The target was a DUF4160 domain-containing protein from Bacillota.

Target sequence: MPELCRFYNIVIKMIYSDNGQHNKPHFHVYYAEFEASVGVDGELLAGSLPVKQLKLVQAWAAIHEEELYKAWNMAVKNVPFGKIEPLR

Starting minibinder sequence: NNLERKEKLRKIKEARNEMRKVFNELEKKEEISIKEVFIASFYLYDFIKEIDGKDKADEFLEELMKFETPEERFEFAKKVVKKYEKKYKELQ

Predicted starting complex, target first:
């Protein structure tokens, strides 16, 4: 599962060719023992994150929304996608 | 209908209260980290979105990101809080 970026000990990854595990564009988030699936729109789809980490992820997704939709479209087609800038 | 309007006002009040708690805490601090500003700013983002929709919330984030330091971003965010608190009072 390729890594998109990491910041504040949060790791964000996107799966090539997800096969519709969730029917909307999304990415995977790892923080300590927590694991979550979060939509590009910021919706928590599965799993959990502490509230502050969820807010940080949602802020990042809103800032990079266009890049995330682009990465998702590439991932669905099994085309390599680049990393995205972390929160700074 | 009246039920949908009451639910919308309740969501706006909840978003306002969550945002207010976070900004009150940060306003007491002498030093504020960029991480703390992002967290606070996204509580504000949610408040804006409930009142004025996603496009206005996105505009806020775009403007926020034009500043580089946590101090500049926090000062900008506080101005936006004042604007939306006024809008909130107008809804009551």
């Amino acid at each position: 599962m390729p890594e998109l970026c990491r910041f504040y000990n949060i790791v964000i990854k996107m799966i090539y060719s997800d096969n519709g595990q969730h029917n909307k564009p999304h990415f995977h988030v790892y923080y300590a023992e927590f694991e979550a699936s979060v939509g590009v729109d910021g919706e928590l789809l599965a799993g959990s994150l502490p509230v502050k980490q969820l807010k940080l992820v949602q802020a990042w997704a809103a800032i990079h929304e266009e890049e995330l939709y682009k990465a998702w479209n590439m991932a669905v087609k099994n085309v390599p996608f680049g990393k995205i800038e972390p929160l700074r | 209908n009246n039920l949908e309007r009451k639910e919308k006002l309740r969501k706006i009040k909840e978003a306002r209260n969550e945002m207010r708690k976070v900004f009150n805490e940060l306003e007491k601090k002498e030093e504020i980290s960029i991480k703390e500003v992002f967290i606070a700013s996204f509580y504000l983002y949610d408040f804006i979105k409930e009142i004025d929709g996603k496009d206005k919330a996105d505009e806020f984030l775009e403007e926020l990101m034009k500043f580089e330091t946590p101090e500049e971003r926090f000062e900008f965010a506080k101005k936006v809080v004042k604007k939306y608190e006024k809008k909130y009072k107008e809804l009551q």

All structures and binding effects described here were computed rather than measured and, however plausible, remain predictions.

## Candidate 1

Ile39Ala, in helix 2 of the binder, made predicted binding much weaker. Ile39 had rested against target Lys52 and Leu56, whereas the alanine variant could not be placed on the target with confidence. A methyl group was probably too small to cover the leucine and the nonpolar stem of the lysine. The starting design remained the parent.

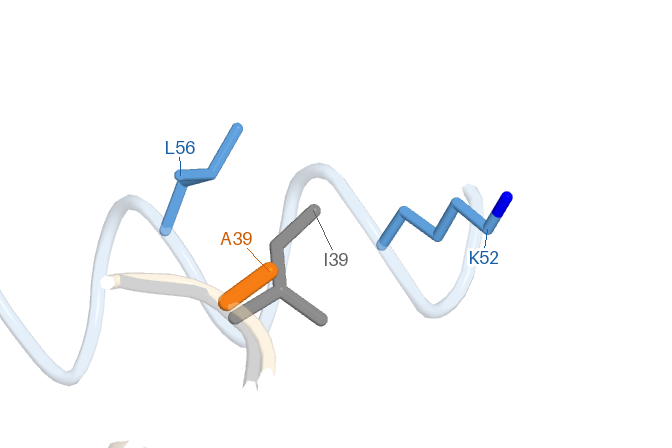
Ile39Ala, overlaid on the parent's pose near target Lys52 and Leu56, with the old side chain gray, the new one orange and target residues blue. Each close-up shows one of several predicted models, with close polar atoms joined by dashes; only those that persist from model to model count as bonds in the text.

## Candidate 2

Lys35Glu, in helix 2, was expected to enhance affinity greatly. Lys35 had contacted target Tyr8 and Leu56. Glutamate kept only the Tyr8 contact, while binder Ile39 additionally reached target Lys55. No new salt bridge appeared, but a negative charge may have been better suited to a surface bearing target Lys52 and Lys55. This candidate became the parent.

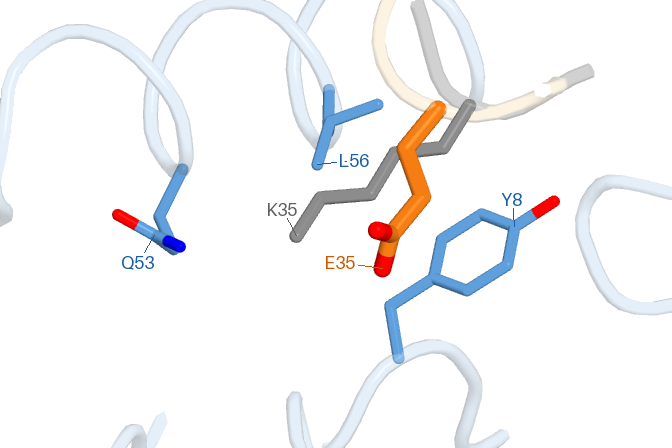
Lys35Glu with target Tyr8, Gln53 and Leu56.

## Candidate 3

With Phe42Met, in helix 2, predicted binding was stronger. The phenylalanine had lain against target Gln58, Ala59 and Ala62; methionine exchanged Ala62 for target Lys55 and kept the others. Its flexible, nonpolar chain may have followed the target helix more closely than a rigid ring could. The mutation was carried forward.

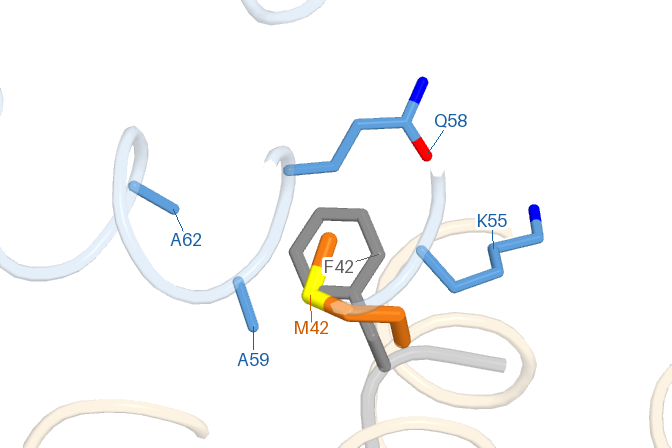
Phe42Met with target Lys55, Gln58, Ala59 and Ala62.

## Candidate 4

Glu90Asp, in helix 4, left predicted binding essentially unchanged. Neither acid made a lasting contact with the target, and the charge was conserved. Binder Ile34 picked up a contact with target Tyr8, without evident benefit. The parent was retained.

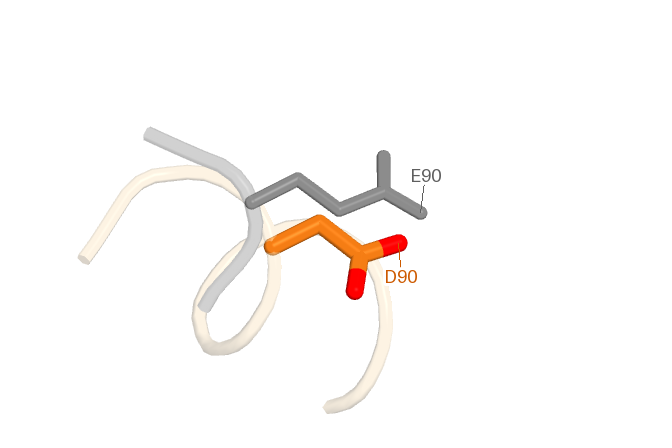
Glu90Asp, with no target residue near enough to be drawn.

## Candidate 5

Predicted binding was weaker with Tyr45Ser, in helix 2. The tyrosine had leaned on target Ala62, and the short, polar serine made no persistent contact. Loss of the ring's nonpolar cover probably contributed, and the mutation was discarded.

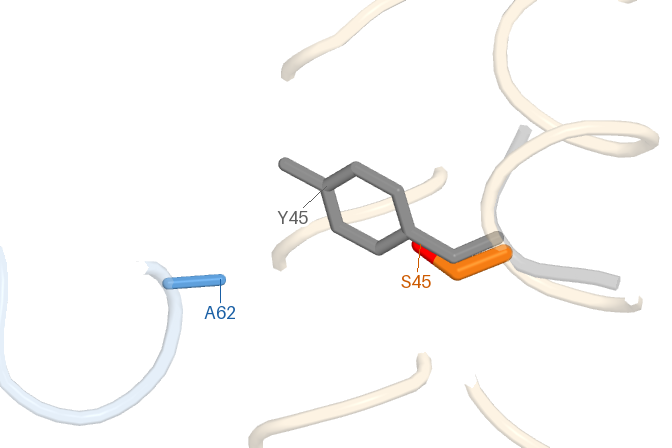
Tyr45Ser with target Ala62.

## Candidate 6

Tyr43Ala, in helix 2, was expected to reduce affinity sharply. Tyr43 had packed against target Lys55, which alanine did not reach. Binder Met42 also lost touch with Lys55 and binder Asp46 lost its salt bridge to it, although Glu35 gained a contact with target Leu56. The ring thus appeared to hold the lysine in position for neighboring binder residues. The parent was unchanged.

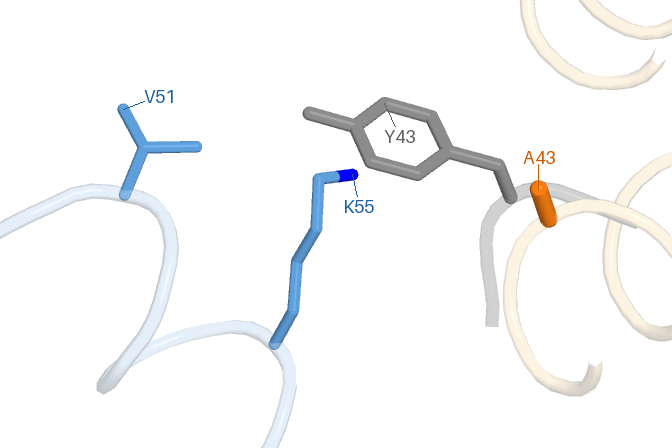
Tyr43Ala with target Val51 and Lys55.

## Candidate 7

Combining Tyr43Ile in helix 2 with Met65Ile in helix 3 gave much weaker predicted binding. Ile43 only grazed target Lys55, and binder Ile39 lost its contact with that lysine. Ile65 still met target Ile63, as methionine had. Poorer packing around Lys55 was a plausible cause, but the effects of the two mutations could not be separated. Neither was kept.

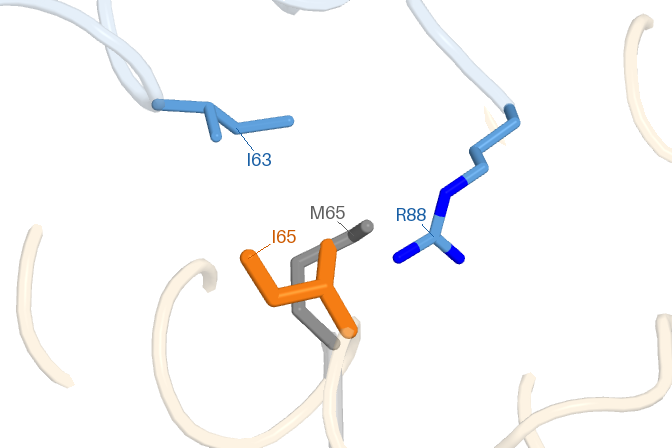
Met65Ile with target Ile63 and Arg88.

## Candidate 8

Asp46Ile, in helix 2, substantially weakened predicted binding. The salt bridge to target Lys55 gave way to a nonpolar contact with target Ala59, and the binder shifted. Binder Met42 left target Lys55 and Gln58 for Leu56 and Leu87, binder Ile39 lost Lys55, and binder Tyr45 reached target Ile63. The new packing apparently could not replace a charge pair that helped to position the binder. The mutation was dropped.

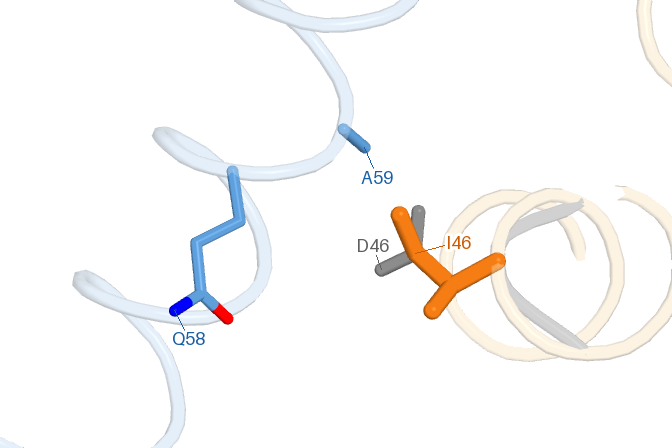
Asp46Ile with target Gln58 and Ala59, with the parent overlaid on the candidate's pose.

## Candidate 9

Phe38Ile in helix 2, together with Lys89Glu in helix 4, was expected to enhance affinity. Phe38 had contacted target Leu87 and Arg88, whereas isoleucine sat between target Leu56 and Leu87, a suitable setting for a branched aliphatic group. Position 89 had no stable target contact before or after, although the charge reversal could have acted at a distance or within the binder. Neither mutation could be credited alone, and both entered the new parent.

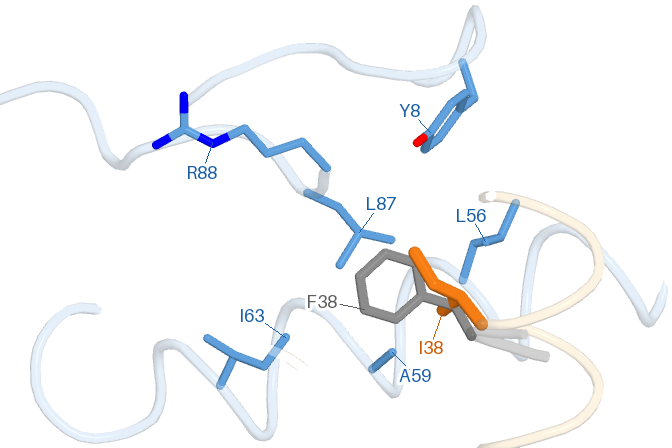
Phe38Ile with target Tyr8, Leu56, Ala59, Ile63, Leu87 and Arg88.

## Candidate 10

For Met42Ala, in helix 2, predicted binding was far weaker. Methionine had spanned target Lys55, Gln58 and Ala59, while alanine touched Lys55 and Leu56. Binder Ile38 moved from target Leu56 toward Tyr8 and Arg88, and binder Tyr45 settled against target Ala62. These adjustments seemingly failed to fill the space left by the longer side chain. Met42 was retained.

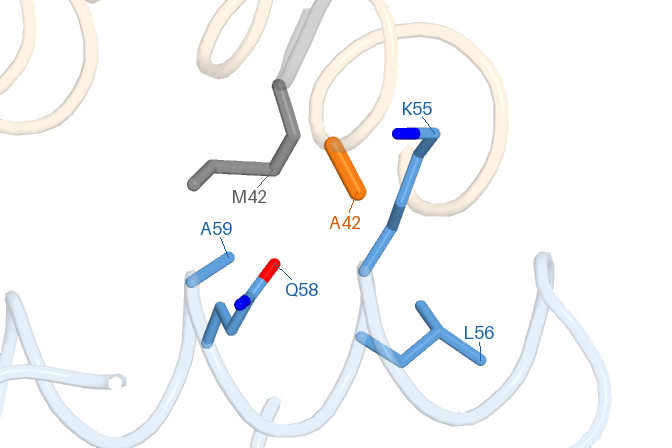
Met42Ala with target Lys55, Leu56, Gln58 and Ala59.

## Candidate 11

Glu59Lys, in helix 3, had no appreciable effect on predicted affinity. Neither side chain engaged the target consistently, which probably explained why a charge reversal was tolerated. The mutation was not adopted.

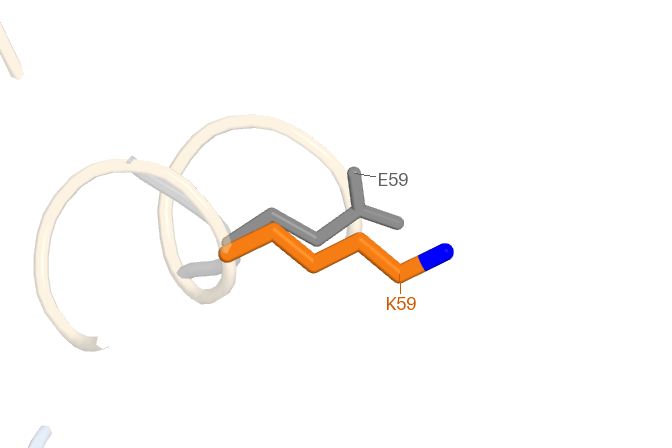
Glu59Lys, with no target residue within drawing range.

## Candidate 12

Tyr43Trp in helix 2 and Leu61Trp in helix 3 were together expected to reduce affinity severely. In the parent, Tyr43 lay against target Lys55, and Leu61 against target Ala59 and Ile63. The double mutant yielded no reliable binding pose. Either bulky indole, or both, may have crowded the interface. The parent was kept.

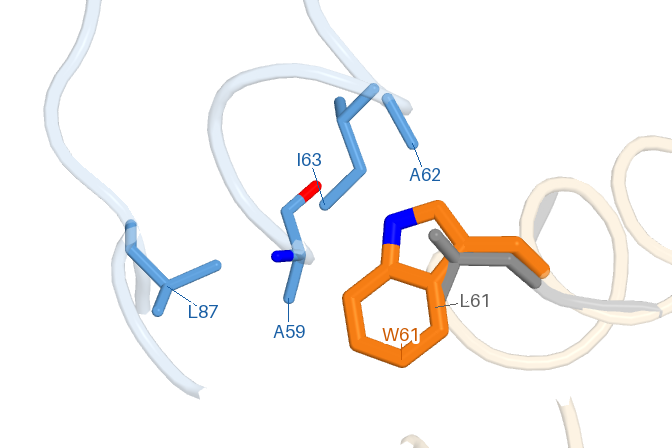
Leu61Trp, overlaid on the parent's pose, with target Ala59, Ala62, Ile63 and Leu87.

## Candidate 13

Predicted binding stayed about the same with Asp58Leu, in helix 3. Asp58 had sat close to the similarly charged target Glu65, and leucine instead contacted target Ala62. Removing a repulsion and adding nonpolar contact might have been expected to help, so the contacts did not explain the result. The parent kept Asp58.

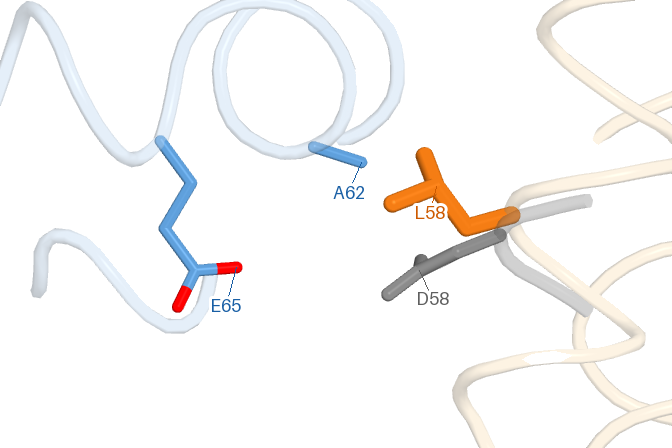
Asp58Leu with target Ala62 and Glu65.

## Candidate 14

Asp46Met, in helix 2, led to much weaker predicted binding. Methionine packed along target Lys55, Gln58 and Ala59 but could not form the aspartate's salt bridge, and the pose shifted. Binder Ile38 traded target Leu56 and Leu87 for Tyr8 and Arg88, and binder Met42 lost target Lys55. Binder Glu18 paired with Lys55 instead, evidently without compensating. As with Asp46Ile, the result suggested that an acid was needed at this particular position. The mutation was rejected.

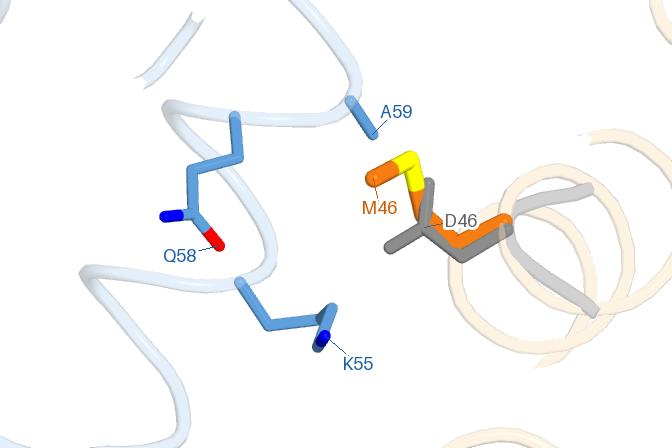
Asp46Met with target Lys55, Gln58 and Ala59, with the parent overlaid on the candidate's pose.

## Candidate 15

Tyr43Phe, in helix 2, was expected to leave affinity much as it was. Phenylalanine lay against target Lys55 just as tyrosine had. Set beside Tyr43Ala, this implied that the ring mattered and the hydroxyl was dispensable. The parent retained tyrosine.

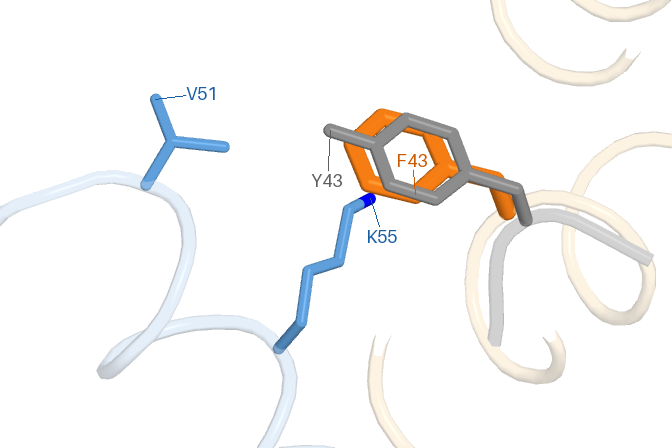
Tyr43Phe with target Val51 and Lys55.

## Candidate 16

Tyr45Asp, in helix 2, was expected to reduce affinity. Tyr45 only brushed target Ala62 in this parent, and aspartate made no sustained contact. So light a contact did not fully account for the loss. Since serine had also weakened predicted binding, the ring may have supported the binder's own helices as well. The mutation was not carried forward.

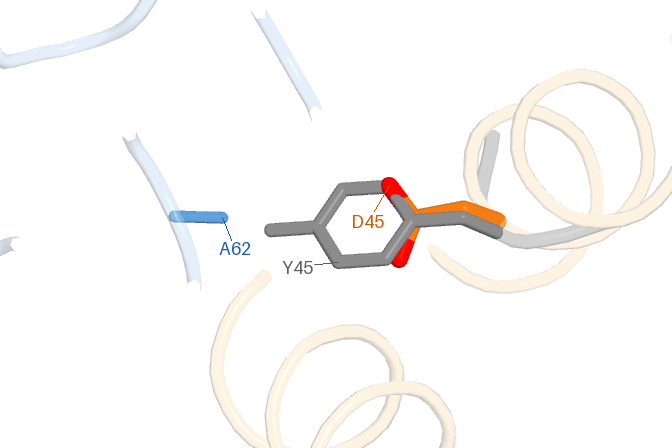
Tyr45Asp with target Ala62.

## Candidate 17

Ile34Tyr in helix 2, paired with Lys54Gln in helix 3, made predicted binding weaker. Ile34 had contacted target Tyr8, whereas the larger tyrosine lay against target Arg88. Neutral Gln54 lost the lysine's salt bridge to target Glu65 and found no other steady partner. Either change could have been responsible, and both were discarded.

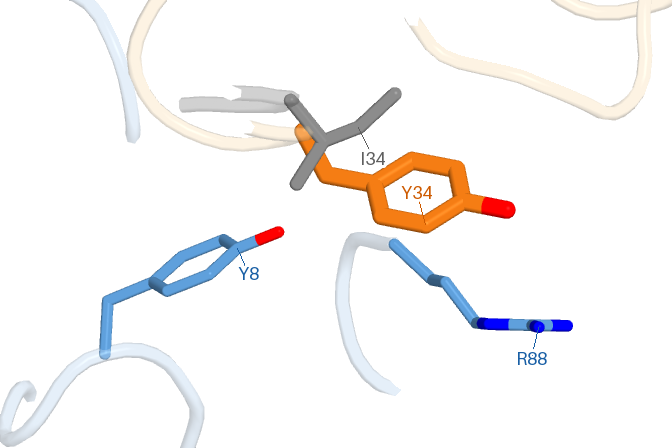
Ile34Tyr with target Tyr8 and Arg88.

## Candidate 18

With Arg73Glu, in helix 4, predicted binding fell markedly. Arg73 had donated a hydrogen bond to the backbone of target Arg88, and glutamate instead formed a salt bridge with that residue's side chain. Binder Ile34 also contacted Arg88, and binder Phe67 gained a backbone hydrogen bond to it. The added contacts did not explain the decline, although a charge pair with a mobile side chain near the target's C terminus may have been worth less than the original backbone bond. Arg73 was kept.

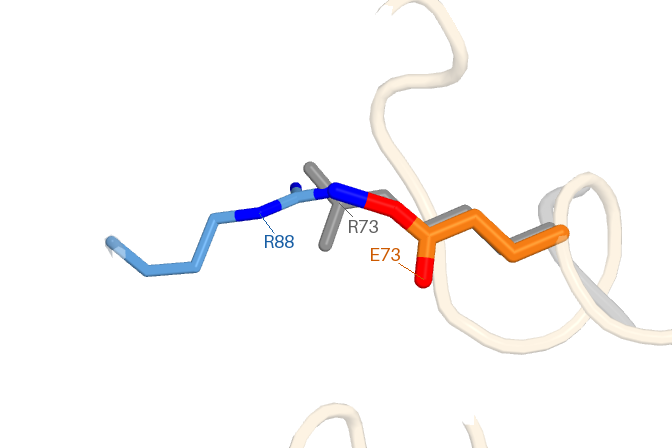
Arg73Glu with target Arg88.

## Candidate 19

Ile34Phe and Tyr43Met, both in helix 2, together gave far weaker predicted binding. Like Tyr34, Phe34 contacted target Arg88 in place of Tyr8. Met43 still touched target Lys55 but lacked a flat aromatic face. Either mutation might have caused the loss, and neither was retained.

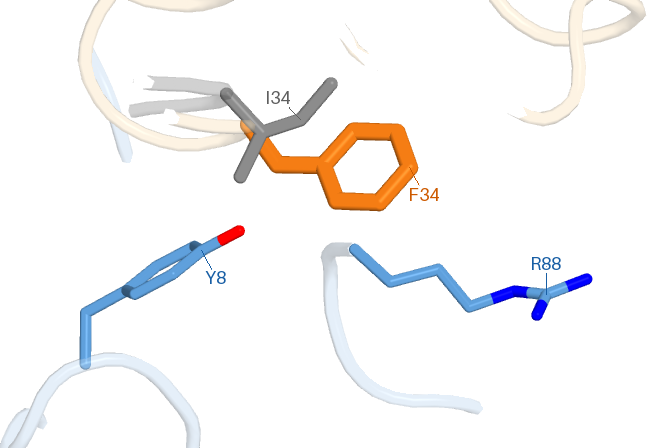
Ile34Phe with target Tyr8 and Arg88.

## Final design and target preferences

The best design overall was candidate 9, carrying Lys35Glu, Phe38Ile, Phe42Met and Lys89Glu. Its interface was modelled with confidence, and its predicted binding was much stronger than that of the starting design.

Final sequence: NNLERKEKLRKIKEARNEMRKVFNELEKKEEISIEEVIIASMYLYDFIKEIDGKDKADEFLEELMKFETPEERFEFAKKVVKKYEKKYEELQ

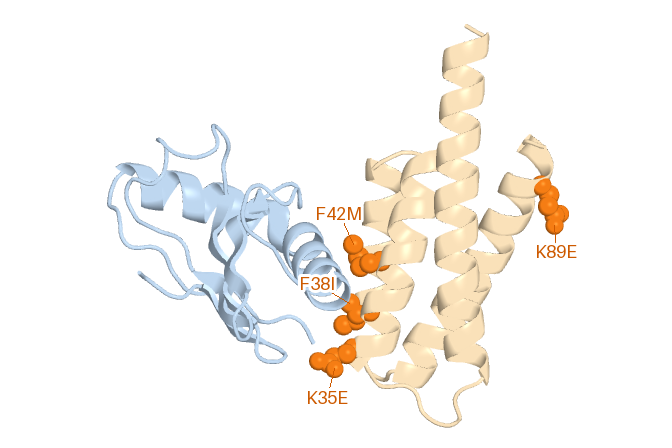
The final complex, with the target pale blue, the binder pale orange and side chains that differ from the starting design shown as orange spheres.

The predictions favored a binder whose helix 2 combined nonpolar packing with a well-placed acid around target Lys55. Ile39 covered target Lys52, Lys55 and Leu56, and the long, flexible Met42 followed Lys55, Gln58 and Ala59. Position 43 was best served by tyrosine or phenylalanine against Lys55, and position 46 by an aspartate paired with its charge. Glutamate was preferred over lysine at position 35, beside target Tyr8, and tyrosine over small polar residues at position 45. Arg73 was favored for its hydrogen bond to the backbone of target Arg88.

Other assignments were less certain because they rested on paired mutations. These were isoleucine at position 38 between target Leu56 and Leu87, Ile34 against target Tyr8, Leu61 and Met65 around target Ile63, and Lys54 opposite target Glu65. The substitutions tested at binder positions 58, 59 and 90 made little predicted difference.

The predictions argued against alanine at positions 39, 42 and 43, nonpolar replacements for Asp46, and charge reversal at position 73. More tentatively, they disfavored aromatic residues at position 34, aliphatic residues at 43, and tryptophan at 43 and 61 together.